# An antibody Fv against a putative HNHc nuclease from Fusobacterium mortiferum

The antibody covers a surface made of helices and their adjoining loops, where hydrophobic side chains lie among acidic residues and lysines. The target is a putative HNHc nuclease from Fusobacterium mortiferum, possibly just one domain of it.

Target sequence: MERITEKQRRYIFVLVRNYADLTKYTPEEAREILTIIYCHQNSVPSFSLSDCSQERASDFIEFILKYTEEWGK

Starting Fv: VH: EVQLVESGGGLVQPGGSLKLSCAASGFTFSYVDIHWVRQASGKGLEWVGRIRGKVPGYATAYAASMRGRLTISRDDSKNTAFLQMNSLKSDDTAMYYCVIENGLTSLQWGQGTLVTVSS VL: DIVMTQSPLSLSVTPGEPASISCRSSQSLLLSSGKNALEWYLQKPGQSPQPLIYLASKRASGVPDRFSGSGSGTDFTLKIIRVEAEDAGTYYCMQNRQSTLTFGQGTRLEIK

In silico complex, binder last:
């Protein structure tokens, strides 16, 4: 099982920060609520972005893009 | 589908109190911020205050014009937000709207509840 | 608070003709993403406000493509390519950059 890459982690950080700025959340609040929504919608247990698979990270990126209407940009 | 229903409006005398309710359905209530916005007859829209969702710790904010007279609260188990208004004045007469902010798209507005402050 | 200023405050338009409404903010509405925290609402007579545009240029769900929003920073415009009778009402711009939401004064659109 390959772990999350640095490129994936940096991209998630950018997406989370943009969501935080949009919602006036702190970056940590934004990460928390995006993770909660993702896990609920996909019926998956909570996970850590510092300790997840590349597959999980890729799926989470796709979720954020769709959820924030940034898909295909 | 998203639904917002305000209630609790009516006629109240100056100096009185009133508690408005906003019942919501069709979405995860604990994720959203709830605003109250009012509109006096023939006038523009005026933000009154808001309460944030669970993750930001239900933080509240109020318009300076309403300072000390309002309390916004919510009960996520009942999908309901509240606006407690005290020391009402005649210039508080307005339609009061419950407004949902999810942070991604436009605000979603209820139909409003009328508050009339008159002797 | 960010002050929002609309012009004109009243507009009378023949059906089928274009309409344009300006909104200016006292501070920049630009977000870190490059989007702008500016929204447009229509309030038809006797109704609550309904969404038209968010993030300065994105149409809300169900809004016809004759409505478009543009602008960045402090200057924003709502355009209606061909006005229809159902477009009558008061148009408000709103900033969502700060926790205190503030609205323009409104622009009353009347159909001749």
């Amino acid at each position: 099982m390959e772990r999350i890459t640095e490129k994936q982690r940096r991209y998630i950080f950018v997406l989370v920060r943009n969501y935080a700025d949009l919602t006036k959340y702190t970056p940590e609040e934004a990460r928390e609520i995006l993770t909660i929504i993702y896990c609920h919608q996909n019926s998956v247990p909570s996970f850590s972005l510092s300790d997840c698979s590349q597959e999980r990270a890729s799926d989470f990126i796709e979720f954020i893009l769709k959820y924030t209407e940034e898909w295909g940009k | 589908e998203v639904q917002l229903v305000e209630s609790g409006g009516g006629l109240v005398q100056p100096g009185g109190s009133l508690k408005l309710s906003c019942a919501a359905s069709g979405f995860t209530f604990s994720y959203v911020d709830i605003h109250w916005v009012r509109q006096a007859s023939g006038k523009g829209l005026e933000w009154v205050g808001r309460i944030r969702g669970k993750v930001p710790g239900y933080a509240t904010a109020y318009a300076a014009s309403m300072r000390g007279r309002l309390t916004i609260s919510r009960d996520d188990s009942k999908n309901t937000a509240f606006l407690q208004m005290n020391s009402l004045k005649s210039d508080d007469t307005a339609m009061y709207y419950c407004v949902i902010e999810n942070g991604l798209t436009s605000l979603q507005w209820g139909q409003g509840t009328l508050v009339t402050v008159s002797s | 608070d960010i002050v929002m200023t609309q012009s004109p405050l009243s507009l009378s338009v023949t059906p089928g003709e274009p309409a344009s409404i300006s909104c200016r903010s006292s501070q920049s509405l630009l977000l870190s993403s490059g989007k702008n925290a500016l929204e447009w609402y229509l309030q038809k007579p006797g109704q609550s406000p309904q969404p038209l545009i968010y993030l300065a240029s994105k149409r809300a769900s169900g809004v016809p493509d004759r409505f478009s929003g543009s602008g960045s920073g402090t200057d924003f415009t709502l355009k209606i390519i061909r006005v229809e009778a159902e477009d009558a009402g008061t148009y408000y711009c709103m900033q969502n950059r700060q926790s205190t939401l503030t609205f323009g004064q409104g622009t009353r659109l009347e159909i001749k």

Numbering runs sequentially along each chain, without an antibody scheme. Every structure here is predicted, and every verdict on binding is computed from those structures rather than measured. The starting design is our first lead.

## 1. Heavy D33G and L104M

Heavy Asp33 in CDR-H1 grazes target Tyr25, while Leu104 in CDR-H3 packs against target Tyr19, Tyr67 and Thr68. In our computational screen, the pair is predicted to weaken binding. No reliable pose emerges, so the contacts cannot say which mutation is responsible.

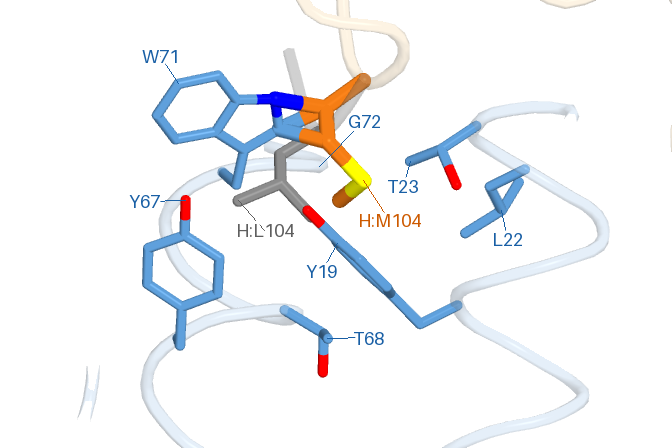
Heavy L104M near target Tyr19, Tyr67 and Thr68, with the old side chain gray, the new one orange and target residues blue. In every panel, a dashed line is a polar contact in that particular model; a bond that most other predictions lack is treated as absent in the text.

## 2. Heavy R52Y and T105V

Heavy Arg52 in CDR-H2 hydrogen-bonds to the backbone of target Thr23 and Lys24 and lies against Lys24 and Tyr25; Thr105 makes no lasting contact. This variant should bind much less tightly than the current lead. Its placement is uncertain, but tyrosine may be unable to replace arginine's several hydrogen-bond donors.

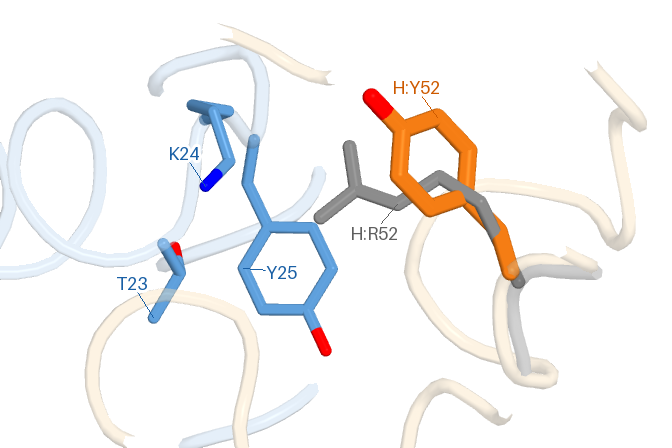
Heavy R52Y, laid onto the earlier pose, beside target Thr23, Lys24 and Tyr25.

## 3. Heavy Y31D and P56A, light S33N

Heavy Tyr31 covers target Ile33, Ile36 and Ile37, and its backbone bonds to Tyr25. Heavy Pro56 rests on target Tyr25 and Glu29, and light Ser33 on Asn18. The modelled interface is plausibly far less stable. There is no trustworthy pose, though burying aspartate among isoleucines is one likely cost.

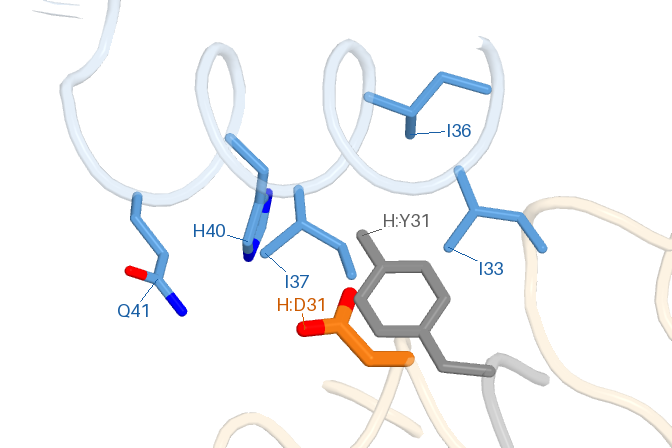
Heavy Y31D by target Ile33, Ile36 and Ile37.

## 4. Heavy Y31I and G103Q

Heavy Tyr31 sits on that isoleucine patch, and Gly103 in CDR-H3 only brushes target Leu22 and Thr23. Given these mutations, the variant is expected to surpass the current lead in binding, and it takes over. Ile31 keeps the tyrosine's contacts. Gln103 lies along target Thr23, Lys24 and Tyr25 and bonds to the Lys24 backbone, probably filling space that glycine left empty. Neighboring contacts rearrange, and either mutation could supply the gain.

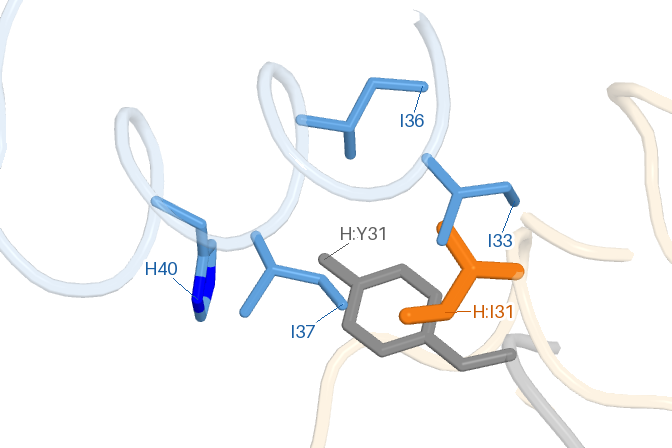
Heavy Y31I against target Ile33, Ile36, Ile37 and His40.

## 5. Heavy E101D, light K35F

Heavy Glu101 forms a salt bridge with target Lys24, and light Lys35 in CDR-L1 now leans on target Leu22. The screen predicts weaker binding. Phe35 retains the Leu22 contact, but Asp101 loses the bridge, presumably because it is one methylene too short.

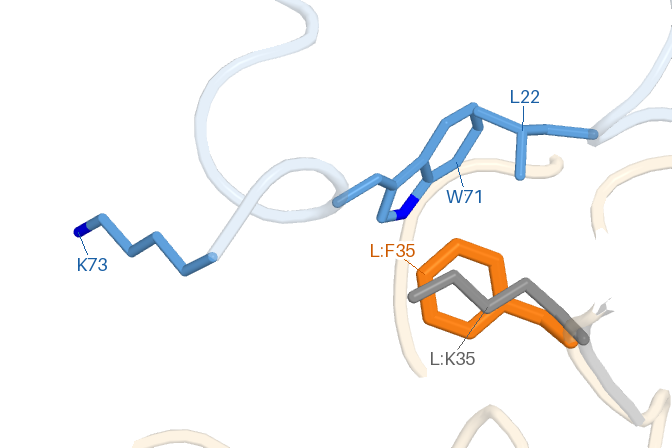
Light K35F near target Leu22, Trp71 and Lys73.

## 6. Light S33N and K35L

Light Ser33 and Lys35 both touch target Leu22. The variant should bind more tightly, and it becomes the current lead. Asn33 adds a hydrogen bond to the target Trp71 backbone, Leu35 packs against Trp71 and Lys73, and light Leu55 also reaches Trp71. An uncharged side chain may suit this tryptophan and lysine better, although the two mutations are not separated.

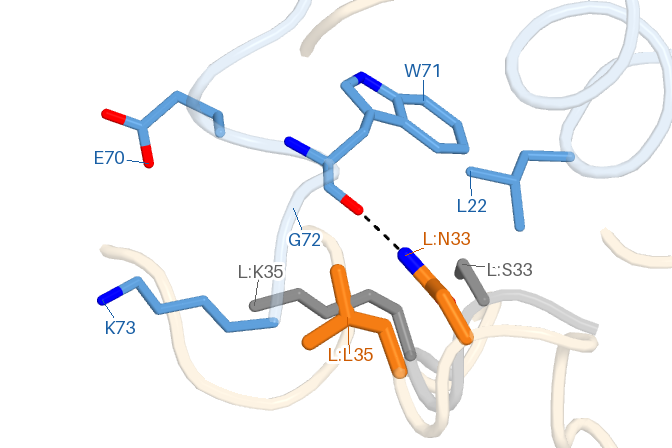
Light S33N and K35L near target Leu22, Trp71 and Lys73, with the old binder laid onto the new pose.

## 7. Light L31F

Light Leu31 in CDR-L1 rests against target Leu22. With phenylalanine there, the modelled interface is plausibly as stable as before. The ring keeps the same partner while nearby contacts come and go, so extra bulk appears to buy nothing. The lead keeps leucine.

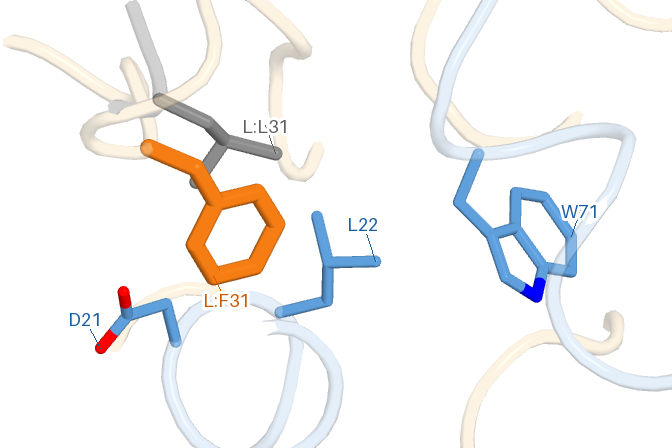
Light L31F beside target Asp21, Leu22 and Trp71.

## 8. Light L31F, Y54D and S99V

Light Leu31 contacts target Leu22, framework Tyr54 skims Glu70, and Ser99 in CDR-L3 skims Lys24. This variant is expected to fall short of the current lead in binding. Asp54 finds no partner, Val99 adds little, and heavy Glu101 loses its salt bridge. Since L31F alone is neutral, suspicion falls on the other two, perhaps an acid placed near target Glu70.

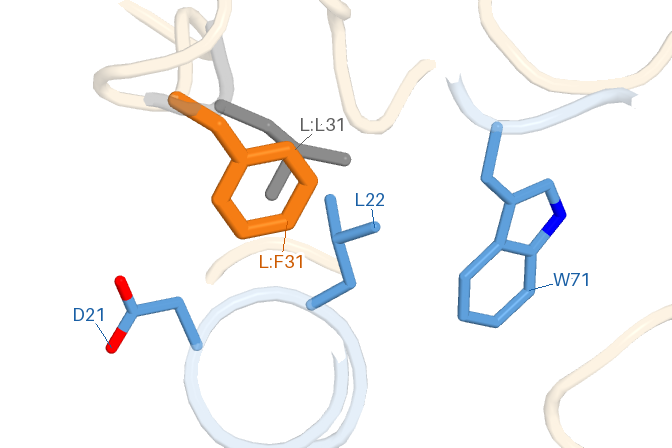
Light L31F with target Asp21, Leu22 and Trp71.

## 9. Heavy I34V, light L31D and Q98E

Heavy Ile34 has no stable target contact, light Leu31 meets target Leu22, and the backbone of light Gln98 bonds to target Lys24. Our screen predicts a large loss of binding. The pose shifts, Asp31 leaves Leu22, Glu98 hardly reaches Lys24, and heavy Arg52 lets go of that lysine. Replacing a hydrophobic contact with a charge near target Asp21 may contribute.

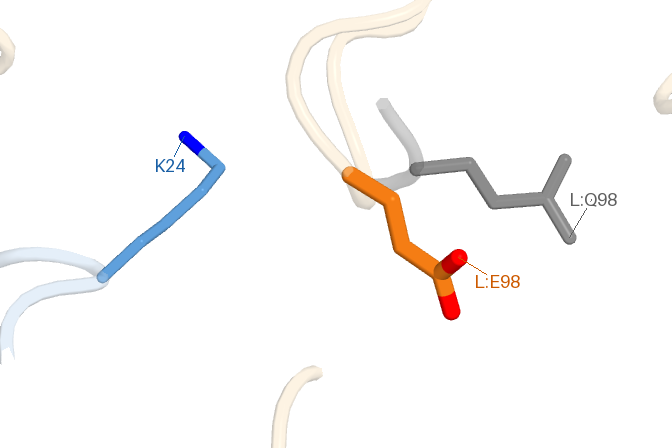
Light Q98E near target Lys24, with the old binder laid onto the new pose.

## 10. Heavy V55N, light Q98L

Heavy Val55 in CDR-H2 nestles against target Glu29, Glu32 and Ile33, while light Gln98 makes its backbone bond to Lys24. The variant should bind far less tightly. No dependable pose is found; polar asparagine may pack poorly on this helix, but Q98L could equally be responsible.

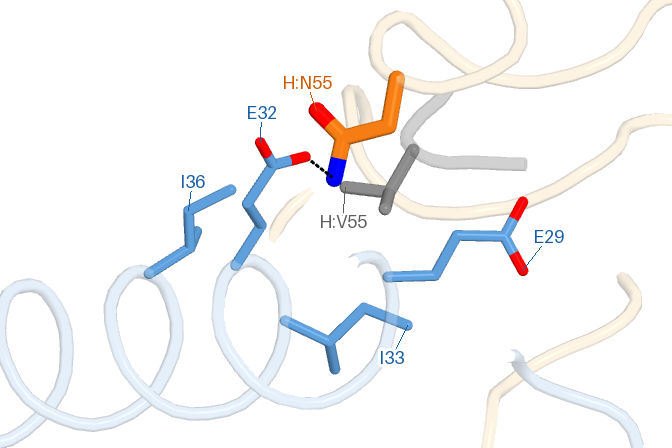
Heavy V55N by target Glu29, Glu32 and Ile33.

## 11. Heavy E101G

Heavy Glu101 pairs with target Lys24. With glycine instead, the modelled interface is plausibly less stable. The salt bridge disappears and heavy Gln103 loses some contacts, although heavy Asn102 picks up target Tyr25. Together with the aspartate variant, this suggests the position needs both charge and reach.

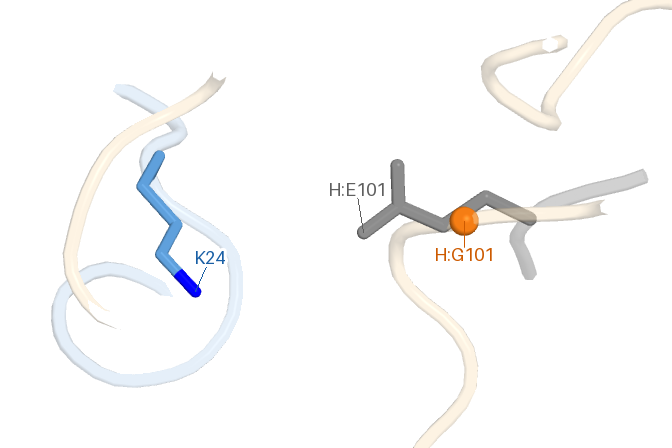
Heavy E101G opposite target Lys24.

## 12. Heavy R52P

Heavy Arg52 bonds to the target Lys24 backbone and packs against Lys24 and Tyr25. Given proline here, the variant is expected to fall far short of the current lead in binding. Pro52 makes no persistent contact, and heavy Ile31 and Gln103 also lose hydrogen bonds. Proline lacks arginine's reach and donors, and may also distort CDR-H2.

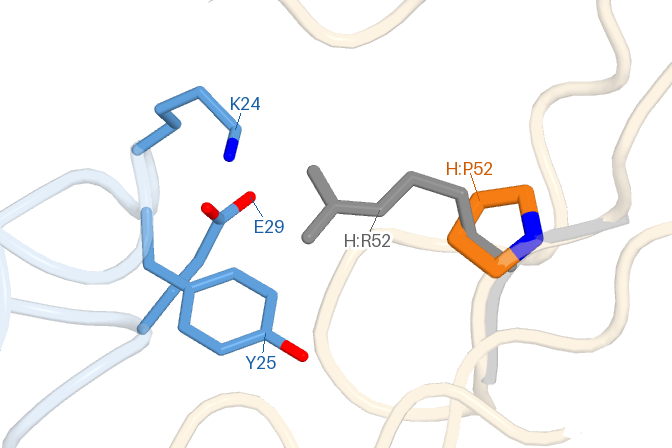
Heavy R52P near target Lys24, Tyr25 and Glu29.

## 13. Heavy N102E and S106A, light A37Y

Heavy Asn102 just reaches target Tyr19; heavy Ser106 and light Ala37 have no regular partners. The screen predicts stronger binding, making this the current lead. Tyr37 hydrogen-bonds to the target Leu22 backbone, and heavy Leu104 settles onto Leu22 and Thr23. Glu102 only grazes target Tyr67, and Ala106 stays clear. The tyrosine's reach is an attractive explanation, but it is not tested alone.

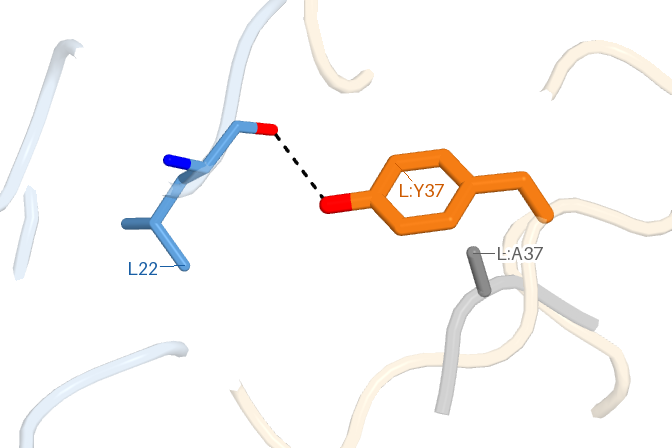
Light A37Y beside target Leu22.

## 14. Light L35R, Y37S and Q98Y

Light Leu35 now packs against target Leu22, Tyr37 bonds to that residue's backbone, and Gln98 bonds to Lys24. The variant should bind about as well as the current lead, which stays. Ser37 loses its bond, Arg35 gains one to the target Lys73 backbone, and Tyr98 preserves the main-chain link to Lys24. The changes may offset each other; Tyr37 does not look indispensable.

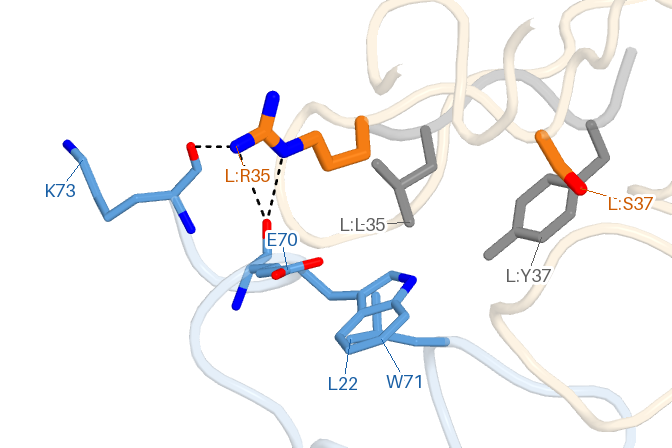
Light L35R and Y37S near target Leu22, Trp71 and Lys73.

## 15. Light L35I, L55E and R97K

Light Leu35 touches target Leu22, Leu55 in CDR-L2 lies on Trp71, and Arg97 has only slight contact with Lys24. The modelled interface is plausibly just as stable, and the lead is unchanged. Ile35 and Lys97 behave like their predecessors, while Glu55 leaves Trp71. Several heavy-chain contacts are exchanged, including loss of the Arg52 hydrogen bond, so the contacts do not readily explain the tie.

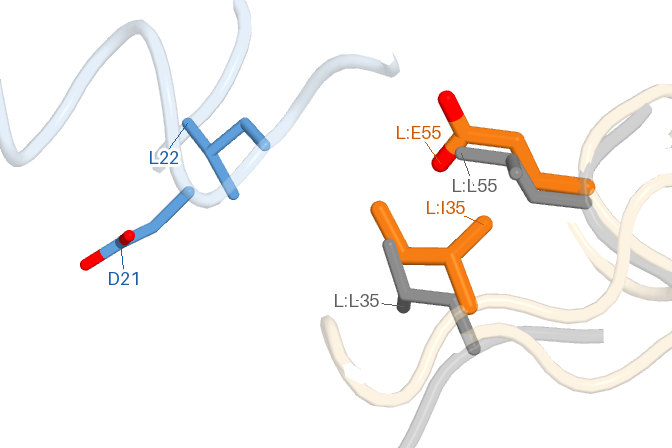
Light L35I and L55E with target Asp21 and Leu22, the old binder laid onto the new pose.

## 16. Heavy T28I

Heavy Thr28 in CDR-H1 makes glancing contact with target His40. With isoleucine, the variant is expected to surpass the current lead in binding, and replaces it. Ile28 packs against target Ile37 and His40 with no other contacts changing. It probably extends the hydrophobic cover that heavy Ile31 gives this helix.

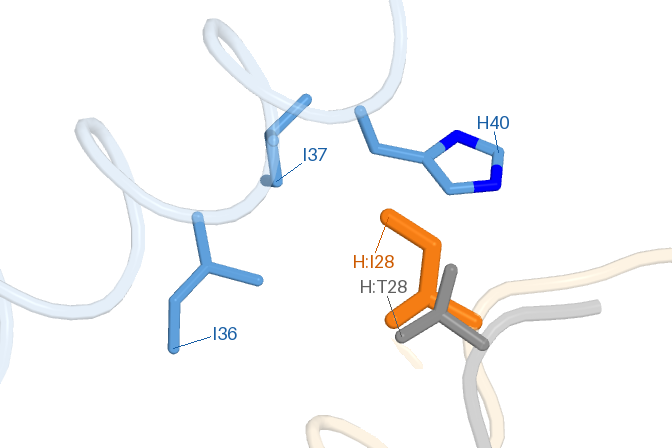
Heavy T28I against target Ile36, Ile37 and His40.

## 17. Light Y54W

Light Tyr54 lightly brushes target Trp71. Our screen predicts essentially unchanged binding. Trp54 does pack against Trp71, but the added contact brings no clear benefit, for reasons the model leaves open. The lead keeps tyrosine.

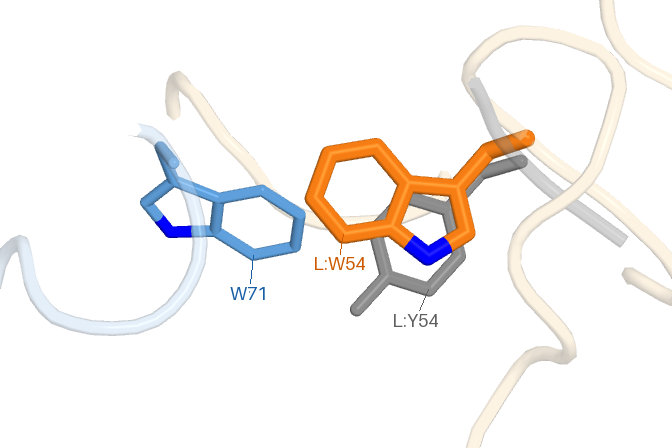
Light Y54W beside target Trp71.

## The resulting design

Variant 16 is the best overall, with a confidently modelled interface and far better predicted binding than the start. It carries heavy T28I, Y31I, N102E, G103Q and S106A, and light S33N, K35L and A37Y.

Final Fv: VH: EVQLVESGGGLVQPGGSLKLSCAASGFIFSIVDIHWVRQASGKGLEWVGRIRGKVPGYATAYAASMRGRLTISRDDSKNTAFLQMNSLKSDDTAMYYCVIEEQLTALQWGQGTLVTVSS VL: DIVMTQSPLSLSVTPGEPASISCRSSQSLLLSNGLNYLEWYLQKPGQSPQPLIYLASKRASGVPDRFSGSGSGTDFTLKIIRVEAEDAGTYYCMQNRQSTLTFGQGTRLEIK

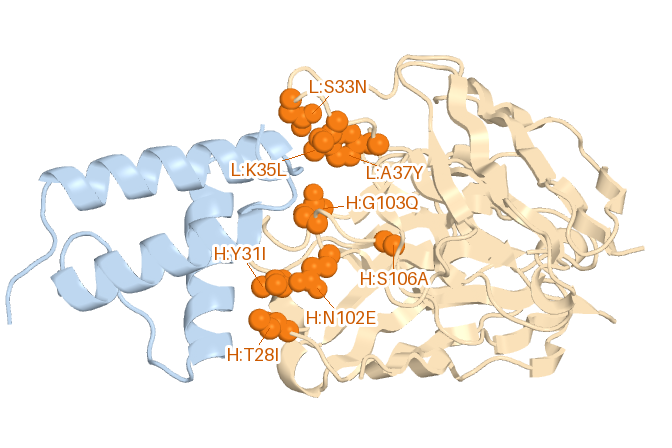
The whole final complex, with the target pale blue, the binder pale orange and side chains that differ from the start as orange spheres.

## What this target wants

The predictions favor a polar grip on the target loop around Lys24. Heavy Glu101 supplies an acid long enough for the salt bridge, heavy Arg52 and Gln103 bond to the loop's backbone, and light Asn96 and the Gln98 main chain add further hydrogen bonds.

On either side, they favor hydrophobic packing. Heavy Ile28, Ile31 and Val55 cover the target helix bearing Ile33, Ile36, Ile37 and His40, while heavy Leu104 and light Leu35 meet Leu22. Light Asn33 and Tyr37 reach the nearby backbone, though this side tolerates more variation, and larger aromatics at light 31 or 54 add no predicted affinity.

Avoid shortening heavy Glu101 or replacing heavy Arg52. With less certainty, since these mutations come in combinations, the predictions also discourage aspartate at position 31 of either chain or at light 54, and asparagine at heavy 55.